# Mutating an antibody Fv against a Tsukamurella DUF7264 protein

The starting design is an antibody Fv that sits across strands and loops of a DUF7264 domain-containing protein from Tsukamurella. Every structure here, like every gain, loss or tie, is computed rather than measured.

Target: MSSPLGGGATLLTHRPVKAVIEVYPGQDMEFFLEVPAGGDPWPAGTSAELRFYASAADDAAVLATVMLEVPATGEHIYGRMESADLANLPDRAVFAVYASLPTAPTTDYLIVTGVTKPGKRG

Starting design: VH: QVQLVESGGGVVQPGRSLRLSCAASGFTFSFIFMHWVRQAPGKGLEWVAVIIWVGDGKSYIESVKGRFTISRDNSKNTLYLQMNSLRVEDTAVYYCALSRNQIFPTMSNWGQGTLVTVSS VL: DVVMTQSPLSLAVTLGQPASISCRSTQSLELFEGVTALNWFQQRPGQSPRRLIYKVSDRSSGVPDRFSGSESGTDFTLKISRVEAEDVGLYYCMQGLTLQPTFGQGTKVEIK

Modelled complex:
Amino acid sequence: MSSPLGGGATLLTHRPVKAVIEVYPGQDMEFFLEVPAGGDPWPAGTSAELRFYASAADDAAVLATVMLEVPATGEHIYGRMESADLANLPDRAVFAVYASLPTAPTTDYLIVTGVTKPGKRG
Amino acid sequence: QVQLVESGGGVVQPGRSLRLSCAASGFTFSFIFMHWVRQAPGKGLEWVAVIIWVGDGKSYIESVKGRFTISRDNSKNTLYLQMNSLRVEDTAVYYCALSRNQIFPTMSNWGQGTLVTVSS
Amino acid sequence: DVVMTQSPLSLAVTLGQPASISCRSTQSLELFEGVTALNWFQQRPGQSPRRLIYKVSDRSSGVPDRFSGSESGTDFTLKISRVEAEDVGLYYCMQGLTLQPTFGQGTKVEIK
Repeated sequence: MSSPLGGGATLLTHRPVKAVIEVYPGQDMEFFLEVPAGGDPWPAGTSAELRFYASAADDAAVLATVMLEVPATGEHIYGRMESADLANLPDRAVFAVYASLPTAPTTDYLIVTGVTKPGKRG
Repeated sequence: QVQLVESGGGVVQPGRSLRLSCAASGFTFSFIFMHWVRQAPGKGLEWVAVIIWVGDGKSYIESVKGRFTISRDNSKNTLYLQMNSLRVEDTAVYYCALSRNQIFPTMSNWGQGTLVTVSS
Repeated sequence: DVVMTQSPLSLAVTLGQPASISCRSTQSLELFEGVTALNWFQQRPGQSPRRLIYKVSDRSSGVPDRFSGSESGTDFTLKISRVEAEDVGLYYCMQGLTLQPTFGQGTKVEIK
């Protein structure tokens, strides 16, 4: 093993991964983060959440929180957001993914940040 | 209306310990970055440590790892810096700072600072 | 490590004239599209630092509009359109790209 924290270690640096979420009106959205090839799985007991903010400004309002699924095998982080909830987000909402490792007390990481964008129409 | 008040500075001999406190108020505690930043006399600002207020995610500048510990007590709204094995080069004004931004460190608010002098 | 380099390190300005302070990063400070993690701080003589600007150009509450910030690639600029006596002090840039922020060396602004 290259890390005591498991496969999520490449995502536990001091720098969050950049991402974009494309939002299509009327469609549900799935959020899926796989452990990279050759990485160790997330430790059992890891929890995660996806938060949306109105902007990257100080004191930005939390618009929505999605509790993410981290299976006991730790091979990915997964979540789903219904189209009705997505409709409440502004264009270019800011989001962040937080992971809490099962230490005492928990070790929390900001692992992904980004912005939403309207999806392309076909 | 965010207020940060540091205390616990003083004069100590090398190798001794001090604990700094920062009493904090006037903000929401969800995923807020709190920092210690120091400034040696006549020198610039140097970030020392960060803690994420909700959890226990911590990071330190290399020169203090193993000697300093950042911590918090949410019931008292207080941030701490335990400084062990102090060296002359740790002499500085120590500032408590926080970032009201949940995405990245911005150090929106600062305390008045507390002086730590390490000398024999 | 992300290294922040300020220039000039010292600046003497006539009251009412503009001042410009530069800060250069060894790497992009873009967190994601539309958000760049560059902050500016002022430290008046004998006082603690205060934040002037975050996200390159967003002024903190209570900061006069004579202060403005801009970017070009990895170069960042703080401008004071008309320097006032209260603007004397040290100015620092800081990257917030990482959870280990780093400051520039500081620029001392004086009235000549």

Numbering is sequential along each chain, and binder residues are labelled heavy or light. In CDR-H3, heavy R100, N101 and T106 engage the target's A56–D59 loop, helped by light R51 and Y54 from the framework. Heavy I103 and light F32 share a largely nonpolar patch around target V94 and T113. CDR-L3 lies against target H14 and R15, while CDR-H2 reaches target P105, T106 and D108. This design is the first lead.

## Light L97V

With light L97V, the binder is predicted to bind about as well as before. Leucine and valine both rest against target R15 from CDR-L3, so the extra carbon appears dispensable. The starting design remains the current lead.

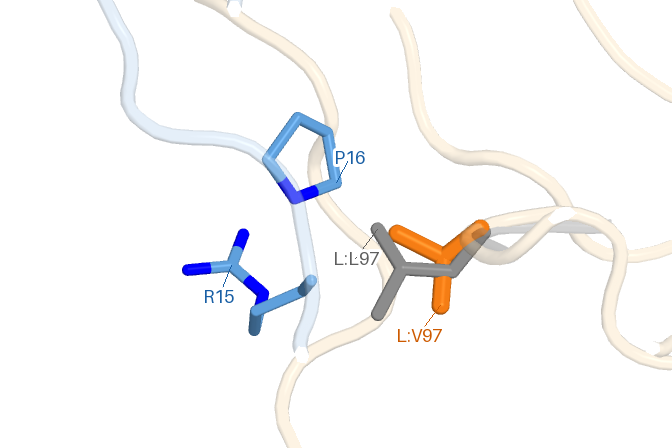
Light L97V near target R15 and P16, with the old binder laid onto the new pose, the old side chain gray, the new one orange and the target blue. The close-ups each come from a single predicted structure, whose polar contacts are dashed; the text follows the consensus of the predictions, so the two can differ.

## Heavy R100L/N101Y and light F32V

This mutant probably binds far worse, as modelled, and is dropped. It gives up heavy R100's salt bridge to target D59, heavy N101's small amide and light F32's aromatic ring. No reliable pose emerges to show which loss matters.

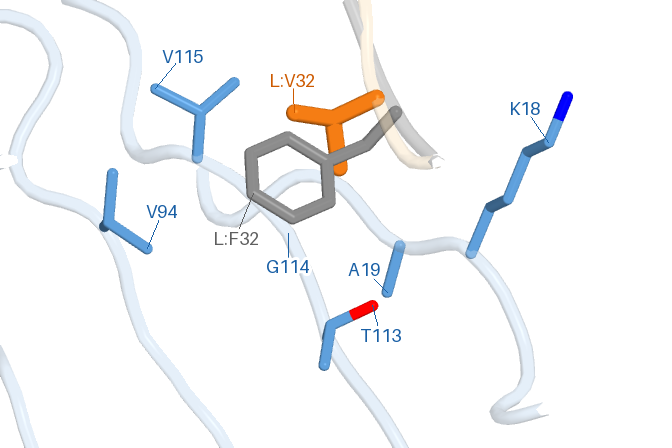
Light F32V, laid onto the earlier design's pose, near target V94 and T113–V115.

## Heavy I32H/G55F/Q102K and light L97V

It seems from the prediction that this mutant binds more strongly, and it becomes the current lead. The pose shifts. Heavy F55 in CDR-H2 trades a backbone hydrogen bond to target D108 for packing around target E49 and Y98, while heavy K58 now bonds to D108. Heavy K102 stays against target Y53 and adds a backbone hydrogen bond to it. Heavy position 32, in CDR-H1, makes no lasting contact before or after, and light V97 only grazes the target. Since light L97V alone was neutral, the heavy mutations probably contribute.

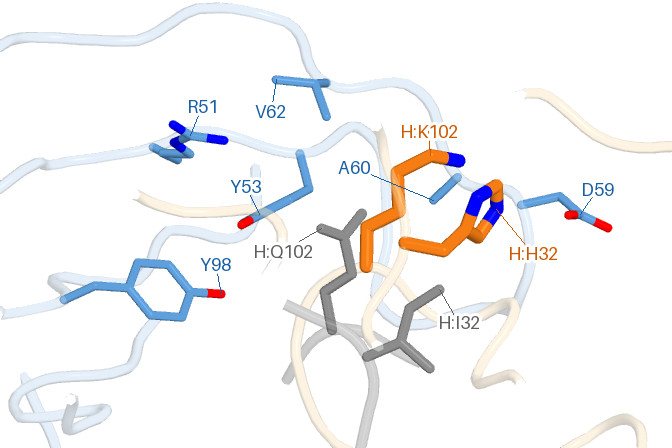
Heavy Q102K and I32H, with target R51, Y53, D59 and Y98.

## Heavy F33W/S59V/K102R and light V97P

Here the binder ends up with weaker predicted binding, so the current lead stands. Heavy V59 and light P97 pack against target H14 and R15 respectively, but heavy W33 finds no steady partner. Heavy R102 bonds to target Y98 instead of Y53, and heavy K58 loses target D108. The new packing apparently fails to compensate.

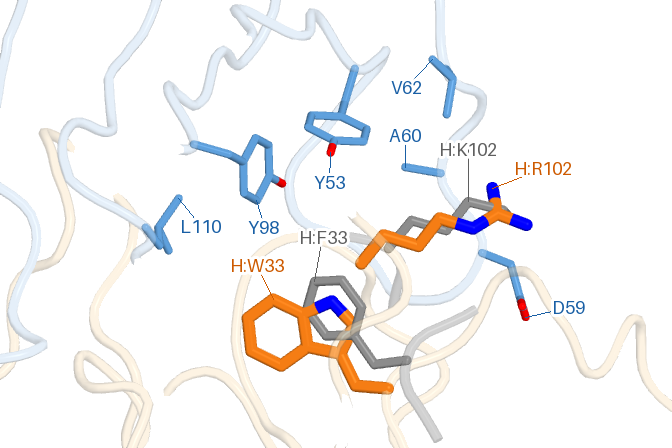
Heavy K102R and F33W, with target Y53, V62 and Y98.

## Light Q100L

The light Q100L mutant is expected to bind worse and is set aside. The CDR-L3 glutamine only brushed target D108, whereas leucine packs against target H14. Heavy K58 again loses its hydrogen bond to D108, suggesting that a local hydrophobic gain can unsettle a contact elsewhere.

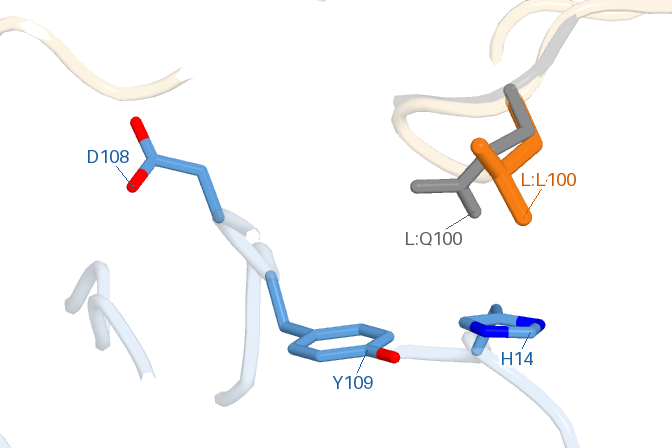
Light Q100L, with target H14, D108 and Y109.

## Heavy I52F/R100S/T106R

This mutant appears, by prediction, to bind far less strongly than the current lead and is dropped. Heavy I52 had packed against target D108, and heavy T106 had skimmed target D58. Serine cannot reproduce heavy R100's salt bridge, a plausible cost, but the pose is too uncertain to tell.

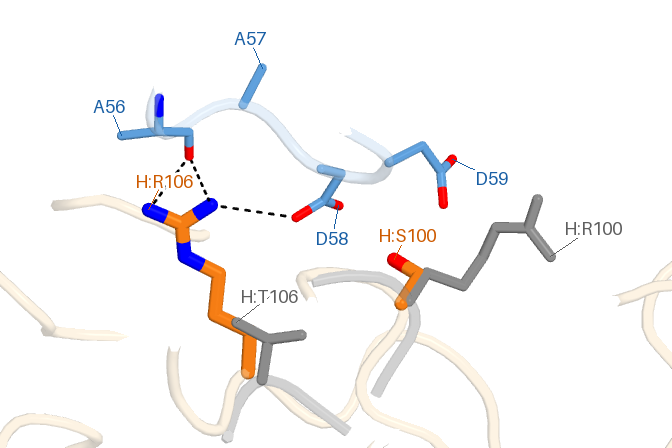
Heavy R100S and T106R beside target A56–D59.

## Heavy I52P/F104L and light L99S

With these mutations, predicted binding ends up far worse, and none is kept. Heavy P52 still meets target D108, and heavy position 104 has no steady contact either way. Light L99 had covered target D108, Y109 and L110, which the short, polar serine no longer does. Backbone hydrogen bonds from heavy K58, K102 and I103 also disappear.

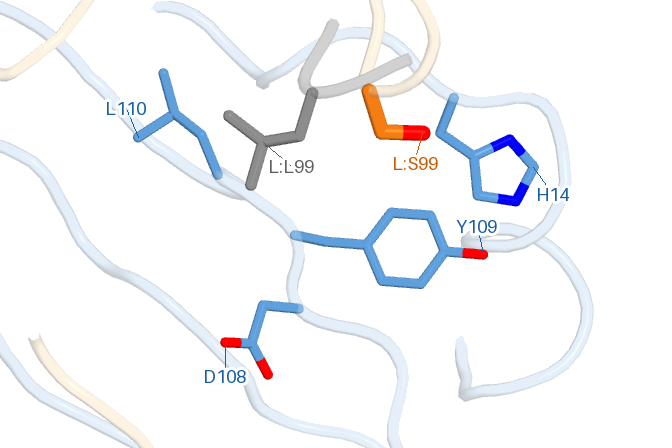
Light L99S, with target H14 and D108–L110.

## Heavy N101H/K102D and light F32L/Y54R

The mutant is expected to bind far worse and is discarded. Light R54 gains a salt bridge to target D58, but light L32 falls short of target V115, and heavy H101 loses the hydrogen bond to target A56. Heavy D102 loosens from target Y53 and brings negative charge near an acidic loop, which may add to the cost.

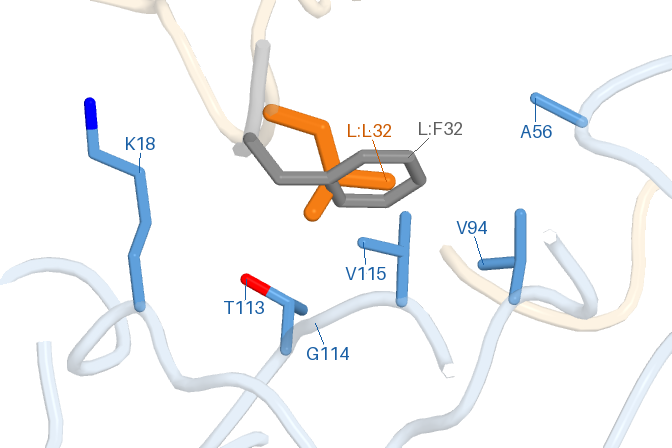
Light F32L, with target V94 and T113–V115.

## Light L99M

The light L99M mutant seems, as modelled, to bind about as strongly as the current lead, which stays. Methionine covers the same target D108–L110 stretch as leucine, suggesting that either long nonpolar side chain serves.

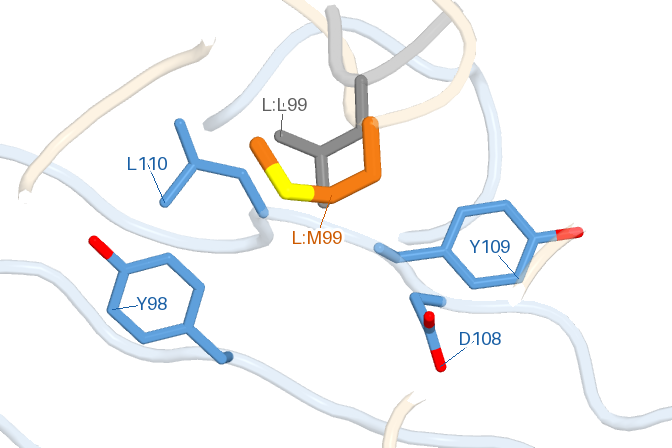
Light L99M, with target Y98 and D108–L110.

## Light S28L

As for light S28L, the binder ends up with better predicted binding, and the mutation joins the current lead. In CDR-L1, a backbone hydrogen bond to target R15 gives way to packing against it, and light L31 settles onto target T113. Arginine has a hydrocarbon stem beneath its charged tip, which plausibly suits leucine.

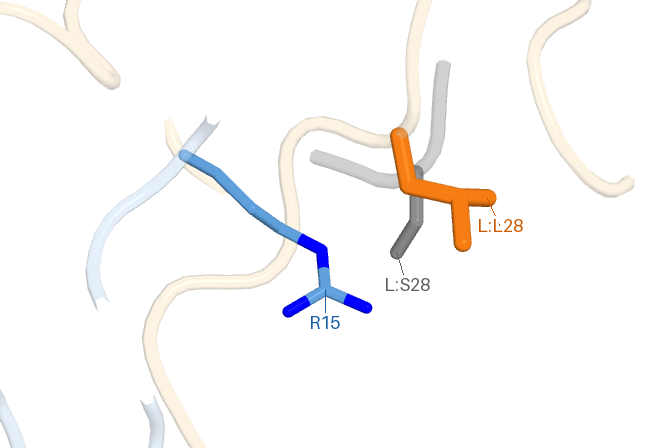
Light S28L beside target R15.

## Heavy F33A/R100S and light V35I/Y54V

This mutant probably binds far worse, by prediction, and is dropped. Heavy S100 hydrogen-bonds to target D58 but loses the salt bridge and backbone bond to target D59. Heavy A33 no longer reaches target Y98, and light V54 scarcely meets D58. Light I35 keeps its contact with target A56, so the three shortened side chains are the likelier causes.

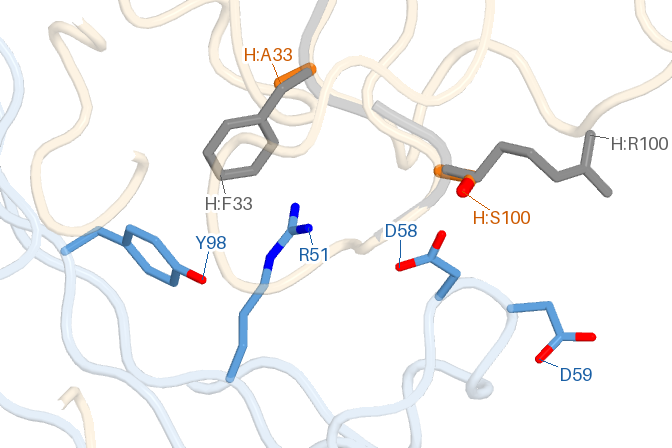
Heavy R100S and F33A, with target D58, D59 and Y98.

## Heavy F31Y/R100H and light F32Q/L99G

It seems from the modelling that this mutant binds far less strongly, and the current lead stays. Heavy F31 had lain against target R51 and V62. The other mutations remove a salt-bridging arginine and two hydrophobic contacts, but without a dependable pose their effects cannot be traced.

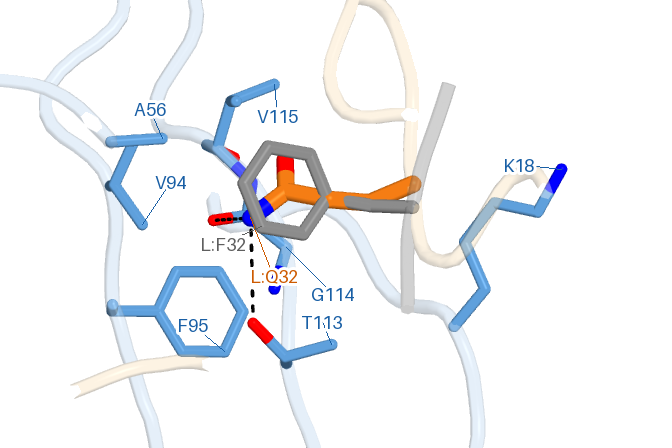
Light F32Q, with target V94 and T113–V115.

## Heavy F31A/F55G/I103M

With these mutations, the binder is predicted to bind better and becomes the current lead. Heavy A31 and the restored G55 give up their predecessors' packing, so neither ring is indispensable. Heavy M103 keeps target Y53 and V94 while exchanging target A56 for A96 and T113, perhaps because an unbranched side chain fits this surface better. Heavy W53 now meets target Y98, and heavy D56 and K58 form backbone hydrogen bonds with target T106 and D108. No mutation is tested alone, so the credit is shared.

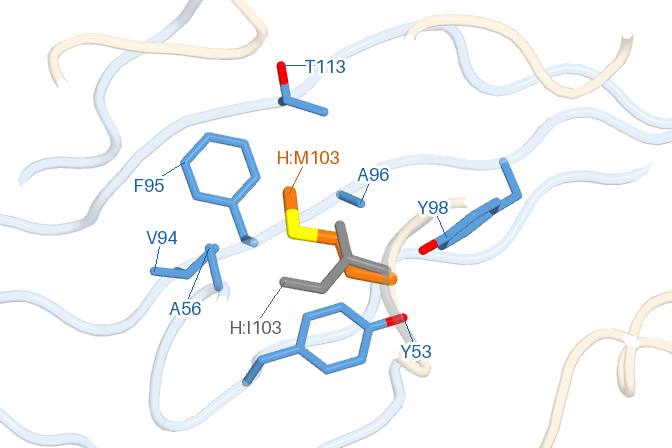
Heavy I103M, with target Y53, V94, A96 and T113.

## Heavy G57L/S59G/N101D

The mutant is expected to bind far worse and is discarded. Heavy L57 packs against target D108, but heavy G59 loses serine's hydrogen bond to that residue's backbone. Heavy D101 gives up the bond to target A56 and places a carboxylate beside target D58. Repulsion is a likely contributor, and light Y54 also lets go of D58.

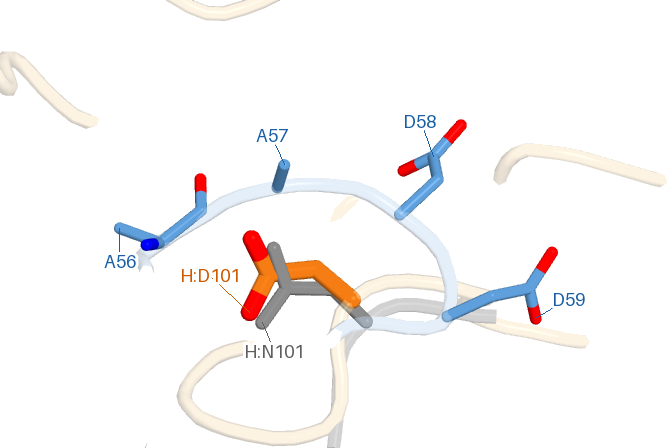
Heavy N101D beside target A56–D59.

## Light F32T/K55M/L99R

This mutant appears, as computed, to bind far less strongly than the current lead and is dropped. Light M55 in CDR-L2 still meets target A56. However, light T32 retains only target G114 from the ring's patch, and light R99 only target Y109. Several CDR-H2 hydrogen bonds vanish too, and salt bridges gained by light E33 apparently cannot compensate.

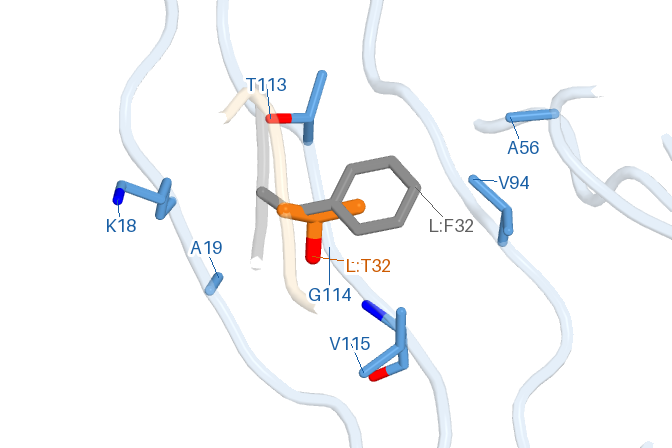
Light F32T, with target V94 and T113–V115.

## Heavy N101F/S108P and light L31F/Y54S

Here predicted binding ends up far worse, and the current lead stands. Heavy N101 and light Y54 had hydrogen-bonded to the backbone of the target's acidic loop, heavy S108 had grazed it, and light L31 had fitted against target P16 and T113. The mutant has no trustworthy pose, leaving the cause unresolved.

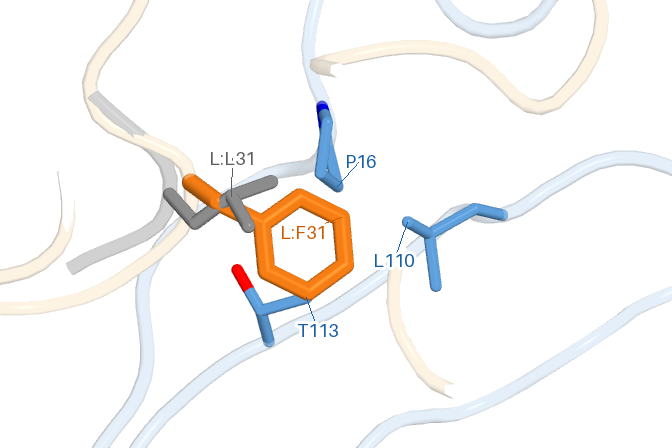
Light L31F, laid onto the earlier design's pose, near target P16, L110 and T113.

## Heavy G57K

The heavy G57K mutant is expected to bind about equally and is not adopted. Unlike glycine, lysine packs against target D108, but it forms no salt bridge. Heavy K58 and S59 lose their hydrogen bonds to D108, perhaps cancelling the gain.

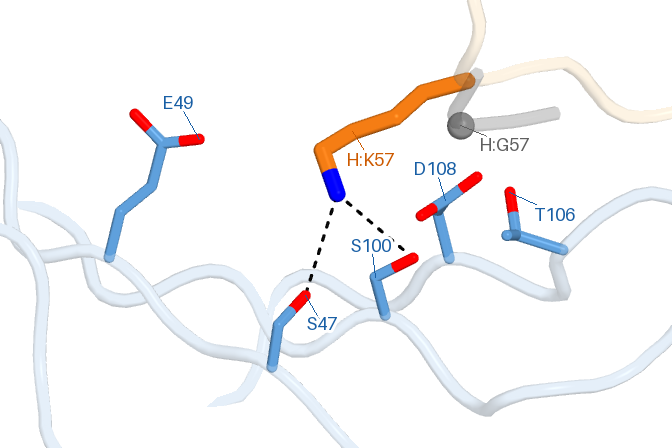
Heavy G57K, with target E49, T106 and D108.

## The resulting design

The best design carries heavy F31A/I32H/Q102K/I103M and light S28L/L97V. It has a confidently modelled interface and is predicted to bind far better than the start.

Final design: VH: QVQLVESGGGVVQPGRSLRLSCAASGFTFSAHFMHWVRQAPGKGLEWVAVIIWVGDGKSYIESVKGRFTISRDNSKNTLYLQMNSLRVEDTAVYYCALSRNKMFPTMSNWGQGTLVTVSS VL: DVVMTQSPLSLAVTLGQPASISCRSTQLLELFEGVTALNWFQQRPGQSPRRLIYKVSDRSSGVPDRFSGSESGTDFTLKISRVEAEDVGLYYCMQGVTLQPTFGQGTKVEIK

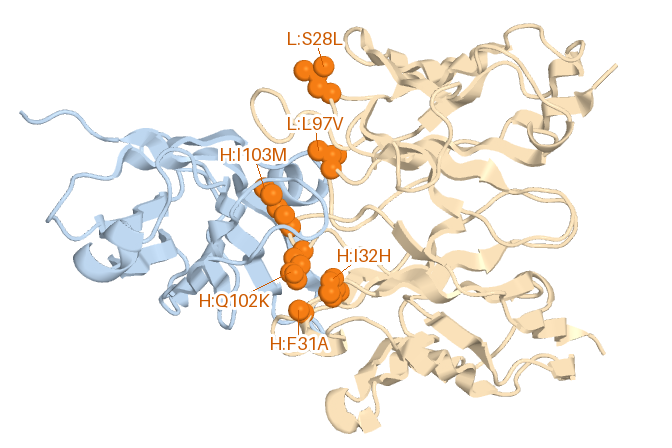
The final complex, with the target pale blue, the binder pale orange and side chains that differ from the start as orange spheres.

## What the target wants from a binder

At the target's acidic A56–D59 loop, the predictions favor arginine at heavy 100, asparagine at heavy 101, and light R51 and Y54, which together supply positive charge and backbone hydrogen bonds. Around target V94 and T113, they favor an aromatic ring at light 32 and a flexible hydrophobic side chain such as methionine at heavy 103. Lysine at heavy 102 sits against target Y53. Leucine at light 28 suits target R15, and leucine or methionine at light 99 covers target D108–L110.

The predictions disfavor acidic side chains near target D58, small or polar replacements at light 32 and 99, and leucine at light 100. Every mutant altering heavy R100, heavy N101, light F32 or light Y54 fares far worse, though always with other mutations present. Extra packing appears to offer little when it costs CDR-H2 its hydrogen bonds to target D108.